How can a small helical protein grip a surface where charged side chains lie among greasy ones? Burying nonpolar groups frees water, but burying a charge without a partner is costly. This site on 5,6-dimethylbenzimidazole synthase poses that problem across both loops and helices. All structures and all shifts in binding described here come from computation, with no experiment to confirm them.

Target sequence: MAGDAPIVPPDFDAAFQRRFEDLLLWRRDVRRFLEAPVEDALLDRLKAMADIAPSVGNSQPWRFVDVRAPAARQAVIDSFSRSNAQAAEGYRGAKAALYASLKLEGLRQAPVHLAVFCDETTEQGAGLGRQSMPEMLRYSTVGAIQTLWLAARAYGLGVGWVSILEPREVSRALDAPASWTLVAYLCLGWPREEHIDPELERHGWQARTPSQARFVTR

Starting binder: SAGPLTLEDYQRSYRATVKYYRRAQSRLERLRDDDDDDDDDEDDAREEIAAYERRLAYLRRMIREAEARQ

Predicted starting complex, target first:
């Protein structure tokens, strides 16, 4: 036999389905972290799980940058502060100030920073599926990020997606190739708080809308 | 390839987490020795300690389970 065992697909039962639903409900944007380190072995496993994500043309266009240098982290924090001040001019009152302080706190506390880029020039996949929708490389990269996020929550690790950044400043601070497009900047760490409801809803910024308008049949 | 976490991985994480837990405890003691204007900071320190306690409880469970598999 010797090593050619048949591939048997898994049977995901009702108990697993319930636990998976719990995972989806408890996967929230985390902005406050314990400073205790994340094990390199766990981080390596999470990256490997993200790398399983499907991609257009089987292209794997994602490039994960582990930001460890204090100067690089400080440059990202400075870019956040500038972009956040500009965005706050469009917000009102105490809510904008609270939002900004929570985001900055997470950037300072999180033991792990991952910048996620899309390699726009990858030859992997020979361009399959990208002519009519050139954005598919970036969509595939977002898929890998969501895979990472779910995997992290399954181990109890929190993830915070920082979106108020100037992408060119971040790319320069990280010495990223010009062909790479910044898709996400992620903070990872053990959560200070656990919440089932969205943080923006908890702080009164935005409630969810009724879902039926998002699902249409033709 | 990155396999499942080992007993040694959990033990290393436990030791590191204890170090940070002790720092959080020391912070709370300093805040309690200070005068009257630290209520929000004291609450934050207690919240941090509680989070470390939950993390340590999880790690103790994972260590026990990994030891039972050996």
């Amino acid at each position: 036999m010797a090593g050619d065992a048949p591939i048997v697909p898994p049977d995901f039962d009702a108990a697993f389905q319930r636990r998976f639903e719990d995972l989806l409900l408890w996967r929230r944007d985390v902005r406050r972290f314990l400073e205790a380190p994340v094990e390199d072995a766990l981080l390596d496993r999470l990256k490997a799980m993200a790398d399983i994500a499907p991609s257009v043309g089987n292209s794997q266009p994602w490039r994960f940058v582990d930001v460890r240098a204090p100067a690089a982290r400080q440059a990202v924090i400075d870019s956040f502060s500038r972009s956040n001040a500009q965005a706050a001019e469009g917000y009102r009152g105490a809510k904008a100030a609270l939002y900004a302080s929570l985001k900055l706190e997470g950037l300072r506390q999180a033991p792990v920073h991952l910048a996620v880029f899309c390699d726009e020039t990858t030859e992997q996949g020979a361009g399959l599926g990208r002519q009519s929708m050139p954005e598919m490389l970036r969509y595939s990269t977002v898929g890998a990020i969501q895979t990472l996020w779910l995997a992290a929550r399954a181990y109890g690790l929190g993830v915070g997606w920082v979106s108020i950044l100037e992408p060119r400043e971040v790319s320069r601070a990280l010495d990223a190739p010009a062909s790479w497009t910044l898709v996400a900047y992620l903070c990872l760490g053990w959560p200070r708080e656990e919440h089932i409801d969205p943080e923006l809803e908890r702080h009164g910024w935005q409630a969810r809308t009724p879902s039926q308008a998002r699902f249409v049949t033709r | 390839s990155a396999g499942p976490l080992t007993l040694e991985d959990y033990q290393r994480s436990y030791r590191a987490t204890v170090k940070y837990y002790r720092r959080a405890q020391s912070r709370l003691e300093r805040l309690r020795d200070d005068d009257d204007d630290d209520d929000d900071d004291e609450d934050d320190a207690r919240e941090e300690i509680a989070a470390y306690e939950r993390r340590l409880a999880y790690l103790r469970r994972m260590i026990r389970e990994a030891e039972a598999r050996q």

Each round makes replacements in the binder and compares the result with the baseline, the best design so far.

## Round 1

What follows from A2K in the binder's N-terminal loop and E48V in helix 2?

Prediction: The pair is tolerated, and the baseline stays. Lys2 keeps the backbone hydrogen bond to target Arg45 but trades packing on Asp44 and Arg45 for Ala48. Val48 rests on target Arg192 as glutamate did, although binder Asp44 loses its backbone hydrogen bond there. These side chains seem to have some latitude.

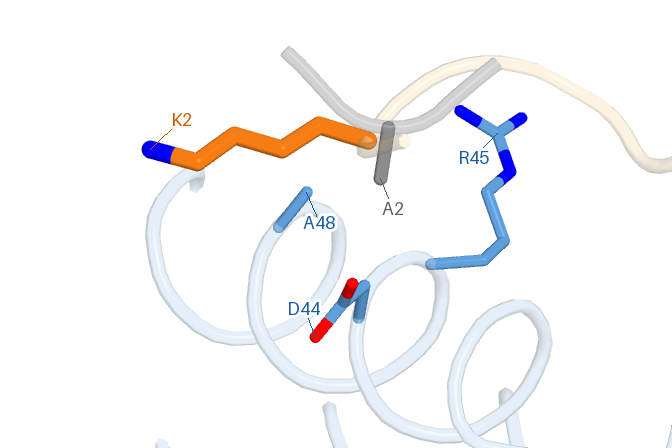
A2K is shown near target Asp44, Arg45 and Ala48, with the old side chain gray, the new one orange and target residues blue. The close-ups each come from a single predicted structure, whose polar contacts are dashed; the text goes by what most predictions agree on, which may be fewer bonds.

## Round 2

How does helix 2 fare with Y52F and R55Q?

Prediction: The design ranks worse and is dropped. Tyr52 hydrogen-bonds to the backbone of target Glu35 and Ala36; phenylalanine, lacking the hydroxyl, keeps only its packing on Leu34. Neutral Gln55 still lies against target Trp190 but gives up arginine's salt bridge to Glu39. Either polar loss could be responsible.

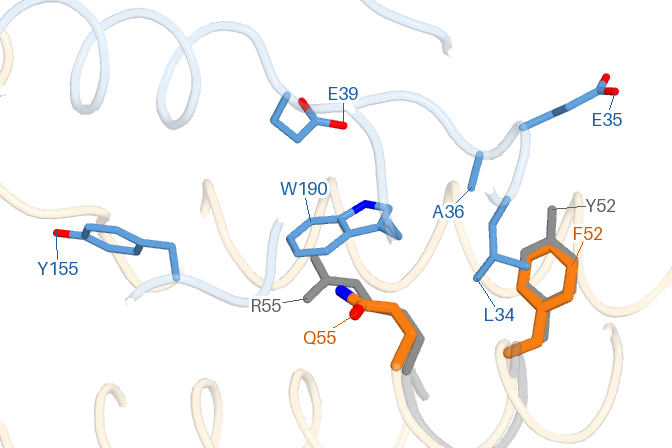
Y52F and R55Q appear with target Leu34, Glu35, Ala36, Glu39 and Trp190.

## Round 3

What happens with L5F in the N-terminal loop and Y52L in helix 2?

Prediction: Affinity decreases sharply in the model, so neither is kept. Phe5 extends leucine's contact with target Leu42 to Ala41 and Arg45. Leu52 holds target Leu34 but loses Ala36 and the backbone hydrogen bonds. The wider contact at position 5 apparently cannot compensate, and may itself fit poorly.

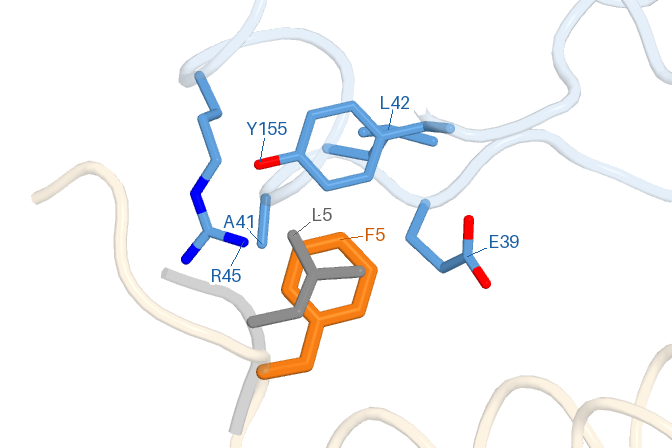
L5F is drawn beside target Ala41, Leu42 and Arg45.

## Round 4

How do A51W and Y58L, both in helix 2, compare with the baseline?

Prediction: They bring a loss and are discarded. Ala51 sits against target Leu34 and Arg192, whereas tryptophan meets Leu34 and Trp190. Leu58 loses tyrosine's faint touch on target Tyr155. Binder Glu48 gains a salt bridge to Arg192, but binder Ser13 and Ala16 stop packing on the target, suggesting that the bulky indole shifts the helices.

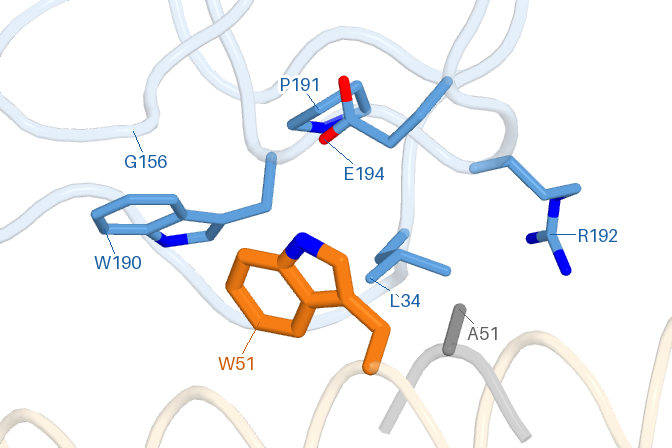
A51W is shown with target Leu34, Trp190 and Arg192.

## Round 5

What comes of G3K and L5S in the N-terminal loop, S13T in helix 1 and E48I in helix 2?

Prediction: The set is severely damaging and is rejected. In the baseline these positions meet target Arg45, Leu42, Glu39 and Arg192, respectively. The variant cannot be placed reliably on the target, so its contacts offer no explanation. Swapping nonpolar leucine for small, polar serine is one plausible cause.

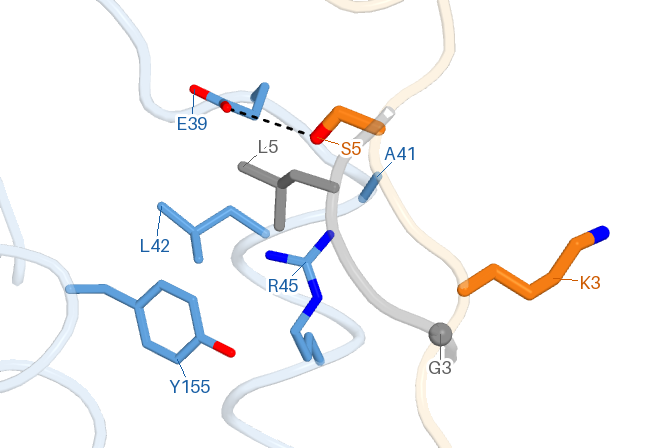
L5S and G3K are displayed near target Leu42 and Arg45.

## Round 6

What does T17V do in helix 1?

Prediction: The ranking is essentially unchanged, and the baseline stands. Threonine only grazes target Ala36, and valine, with a methyl in place of the hydroxyl, finds no lasting partner. Binder Tyr52 loses its hydrogen bond to target Glu35, and Ser13 its packing on Glu39, at no evident cost.

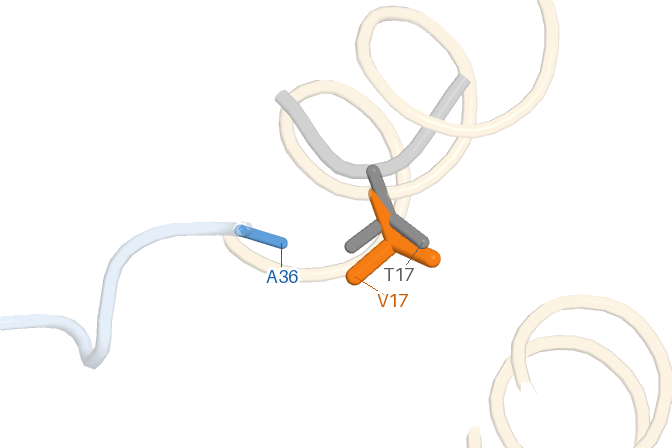
T17V is pictured beside target Ala36.

## Round 7

What is the effect of G3D in the N-terminal loop with E48R, R55Q and Y58R in helix 2?

Prediction: This variant underperforms in silico and is set aside. Asp3 loses glycine's backbone hydrogen bond to target Arg45. Arg48 pairs with target Glu35 but brings positive charge close to Arg192. Gln55 forfeits the Glu39 salt bridge, Arg58 reaches target Trp190, and binder Tyr52 lets go of Ala36. The new contacts seem insufficient to offset the losses.

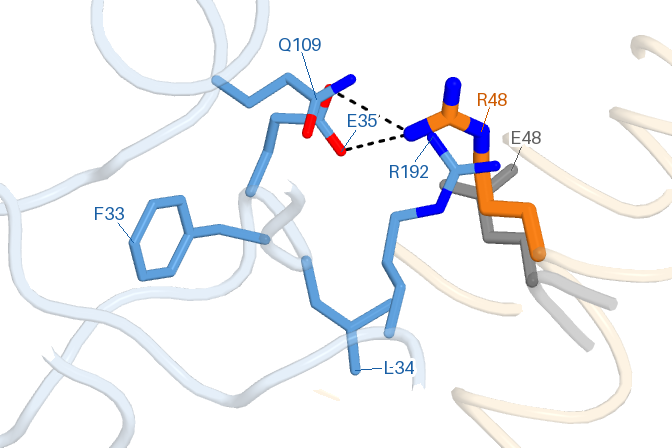
E48R appears with target Leu34, Glu35 and Arg192.

## Round 8

How does the N-terminal loop respond to P4E?

Prediction: The replacement is tolerated, without displacing the baseline. Proline packs against target Arg45, while glutamate merely brushes it and forms no salt bridge despite the opposite charge. Proline's packing therefore appears to matter little.

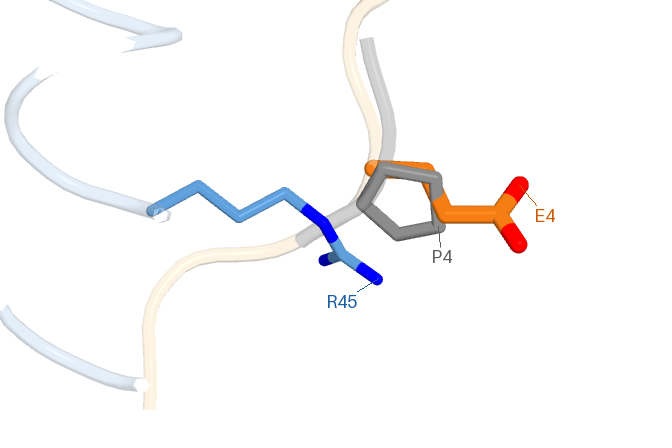
P4E is drawn next to target Arg45.

## Round 9

What results from E47W and Y52W in helix 2?

Prediction: A large loss rules the pair out. Trp47 lies against target Glu193 but cannot make glutamate's salt bridges to Arg32 and Arg192. Trp52 keeps target Leu34 and Ala36 and adds Trp190, yet loses the backbone hydrogen bonds. Binder Ser13 and Ala16 also stop packing. Extra aromatic surface seems a poor exchange for these polar links.

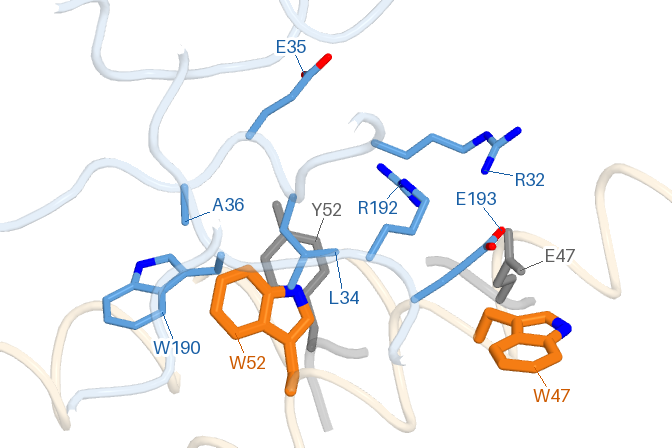
Y52W and E47W are shown among target Arg32, Leu34, Ala36, Trp190, Arg192 and Glu193.

## Round 10

Where do P4A in the N-terminal loop and R55E in helix 2 leave the design?

Prediction: It ranks far worse, and the baseline holds. Ala4 scarcely reaches target Arg45, much like the tolerated Glu4, so suspicion falls on position 55. Glutamate there packs on and hydrogen-bonds to target Trp190, but loses the salt bridge to Glu39. A negative charge probably suits this acidic neighbor poorly.

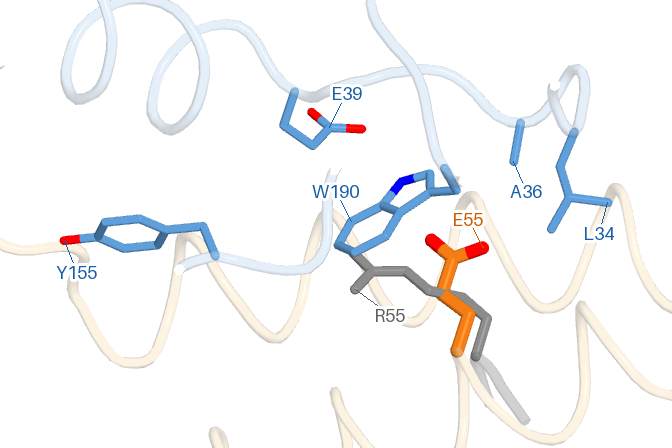
R55E is displayed with target Glu39 and Trp190.

## Round 11

What happens when L5T in the N-terminal loop accompanies Y52F in helix 2?

Prediction: The combination is strongly damaging and is not retained. Thr5 leaves target Leu42 for Glu39, and binder Ala2 loses its hydrogen bond to Arg45. Phe52 again touches only target Leu34. Both the leucine's nonpolar reach and the tyrosine's hydroxyl may matter, though their effects cannot be separated.

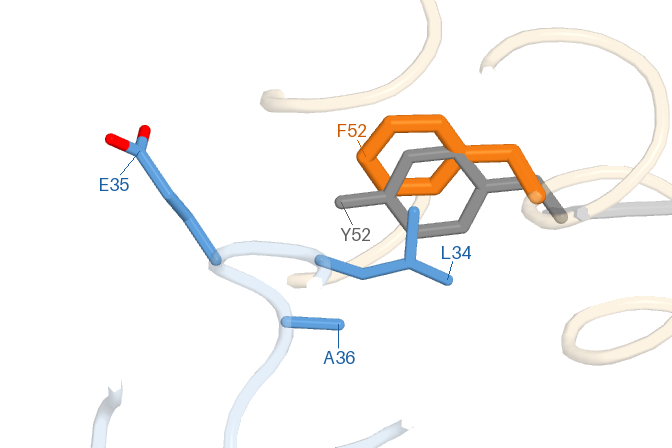
Y52F appears beside target Leu34, Glu35 and Ala36.

## Round 12

How does Y20E in helix 1 fare?

Prediction: Computed affinity decreases, so tyrosine stays. Its ring covers target Glu35, Ala36 and Pro37, whereas glutamate packs only on Ala36 and puts its charge near Glu35. Binder Tyr52 also loses its hold on Ala36. Lost packing and charge repulsion are the likely causes.

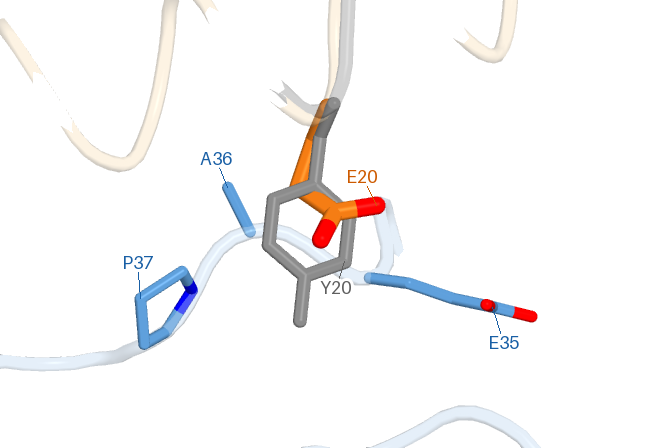
Y20E is shown against target Glu35, Ala36 and Pro37.

## Round 13

What follows from P4E in the N-terminal loop, Y10W and A16I in helix 1, and Y58F in helix 2?

Prediction: The set outperforms in silico and becomes the baseline. Trp10 and Phe58 both pack on target Tyr155, where the tyrosines made little or no contact. Ile16 extends alanine's contact with target Pro37 to Glu39, and binder Glu48 gains a salt bridge to Arg192. Glu4 only skims target Arg45 and was neutral alone, so the added nonpolar packing probably helps, though no single replacement can be credited.

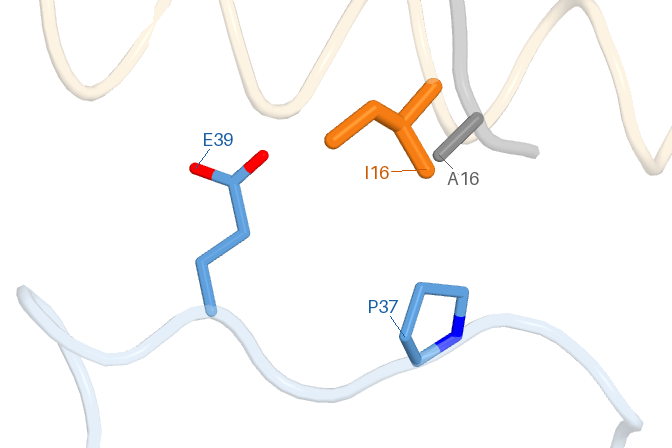
A16I is drawn with target Pro37 and Glu39.

## Round 14

What do I16Y in helix 1 and E47D in helix 2 bring?

Prediction: They bring a loss, and neither is adopted. Tyr16 gives up isoleucine's packing on target Pro37 and hardly meets Glu39, while binder Arg12 loses its salt bridge to that glutamate. Asp47 no longer pairs with target Arg32. The ring may be too large and the aspartate too short.

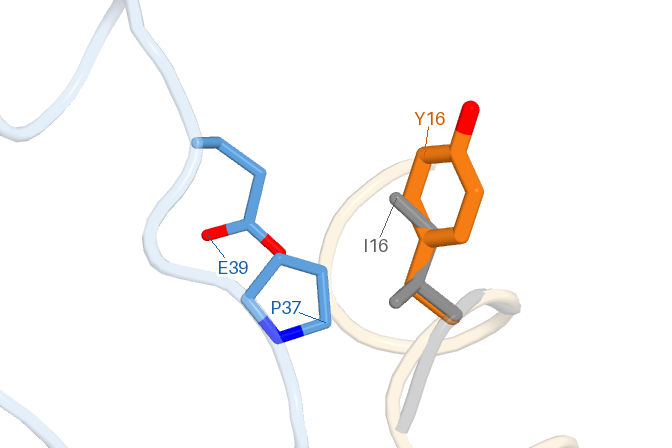
I16Y is pictured near target Pro37 and Glu39.

## Round 15

How does the design respond to A2G in the N-terminal loop and E42I in helix 2?

Prediction: The pair is advantageous and forms the new baseline. Gly2 exchanges alanine's packing on target Asp44 for a backbone hydrogen bond to Arg45, perhaps helped by glycine's flexibility. Binder position 42 has no stable target contact before or after, so the contacts cannot explain any part it plays.

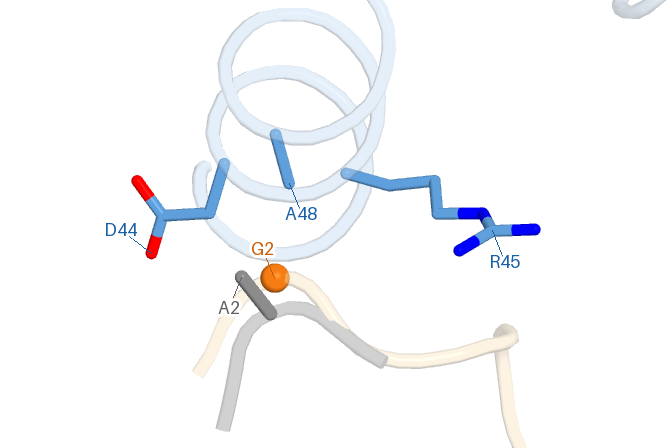
A2G is shown with target Asp44 and Arg45.

## Round 16

What does T17V in helix 1 do on this baseline?

Prediction: The design ranks better, and valine is kept. Threonine had no lasting contact here, while Val17 packs on target Trp190, a natural partner for a nonpolar group. Binder Leu5 gains packing on target Arg45, although Glu48 loses its salt bridge to Arg192. The contrast with round 6 suggests that the intervening replacements bring Trp190 within reach.

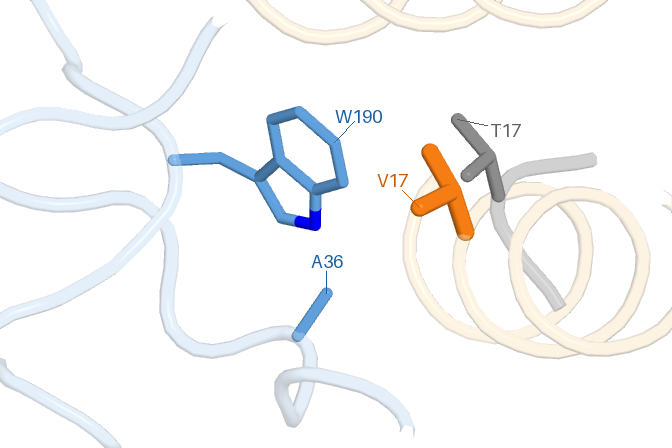
T17V appears with target Ala36 and Trp190.

## The final design

The best design carries A2G, P4E, Y10W, A16I, T17V, E42I and Y58F. It ranks far better than the start, and its interface is modelled with confidence.

Final binder: SGGELTLEDWQRSYRIVVKYYRRAQSRLERLRDDDDDDDDDIDDAREEIAAYERRLAFLRRMIREAEARQ

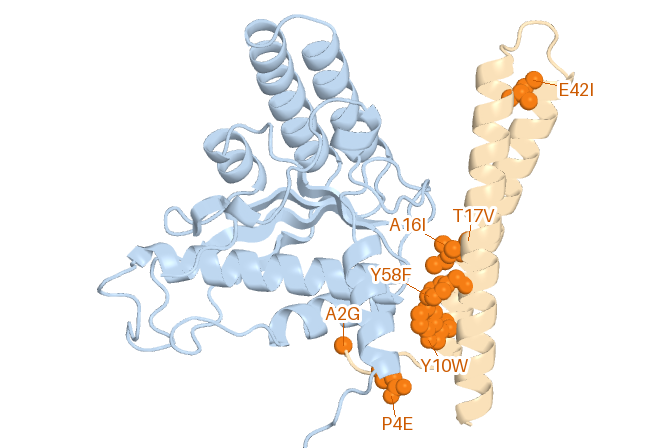
The whole complex shows the target in pale blue, the binder in pale orange and side chains that differ from the start as orange spheres.

## What this target wants

The predictions favor nonpolar cover for target Tyr155 and Trp190, supplied by binder Trp10, Val17, Phe58 and Leu59, with Leu5 against target Leu42. Along the target loop from Leu34 to Pro37, they favor binder Ile16, the ring of Tyr20, a small Ala51, and Tyr52 with its hydroxyl available to the backbone.

Polar contacts complete the modelled interface. Binder Gly2 hydrogen-bonds to target Arg45, binder Asp44 pairs with target Arg32 and Arg192, and binder Arg12 pairs with target Glu39. Binder Arg55 lies on Trp190 and now pairs with target Glu194 instead of Glu39.

The predictions disfavor an acid at binder position 20 and, less certainly because the replacements came in groups, losing Leu5, Tyr52 or Arg55, altering Glu47, or placing large rings at 16 or 51. They favor side chains that fit their neighbors over added bulk alone.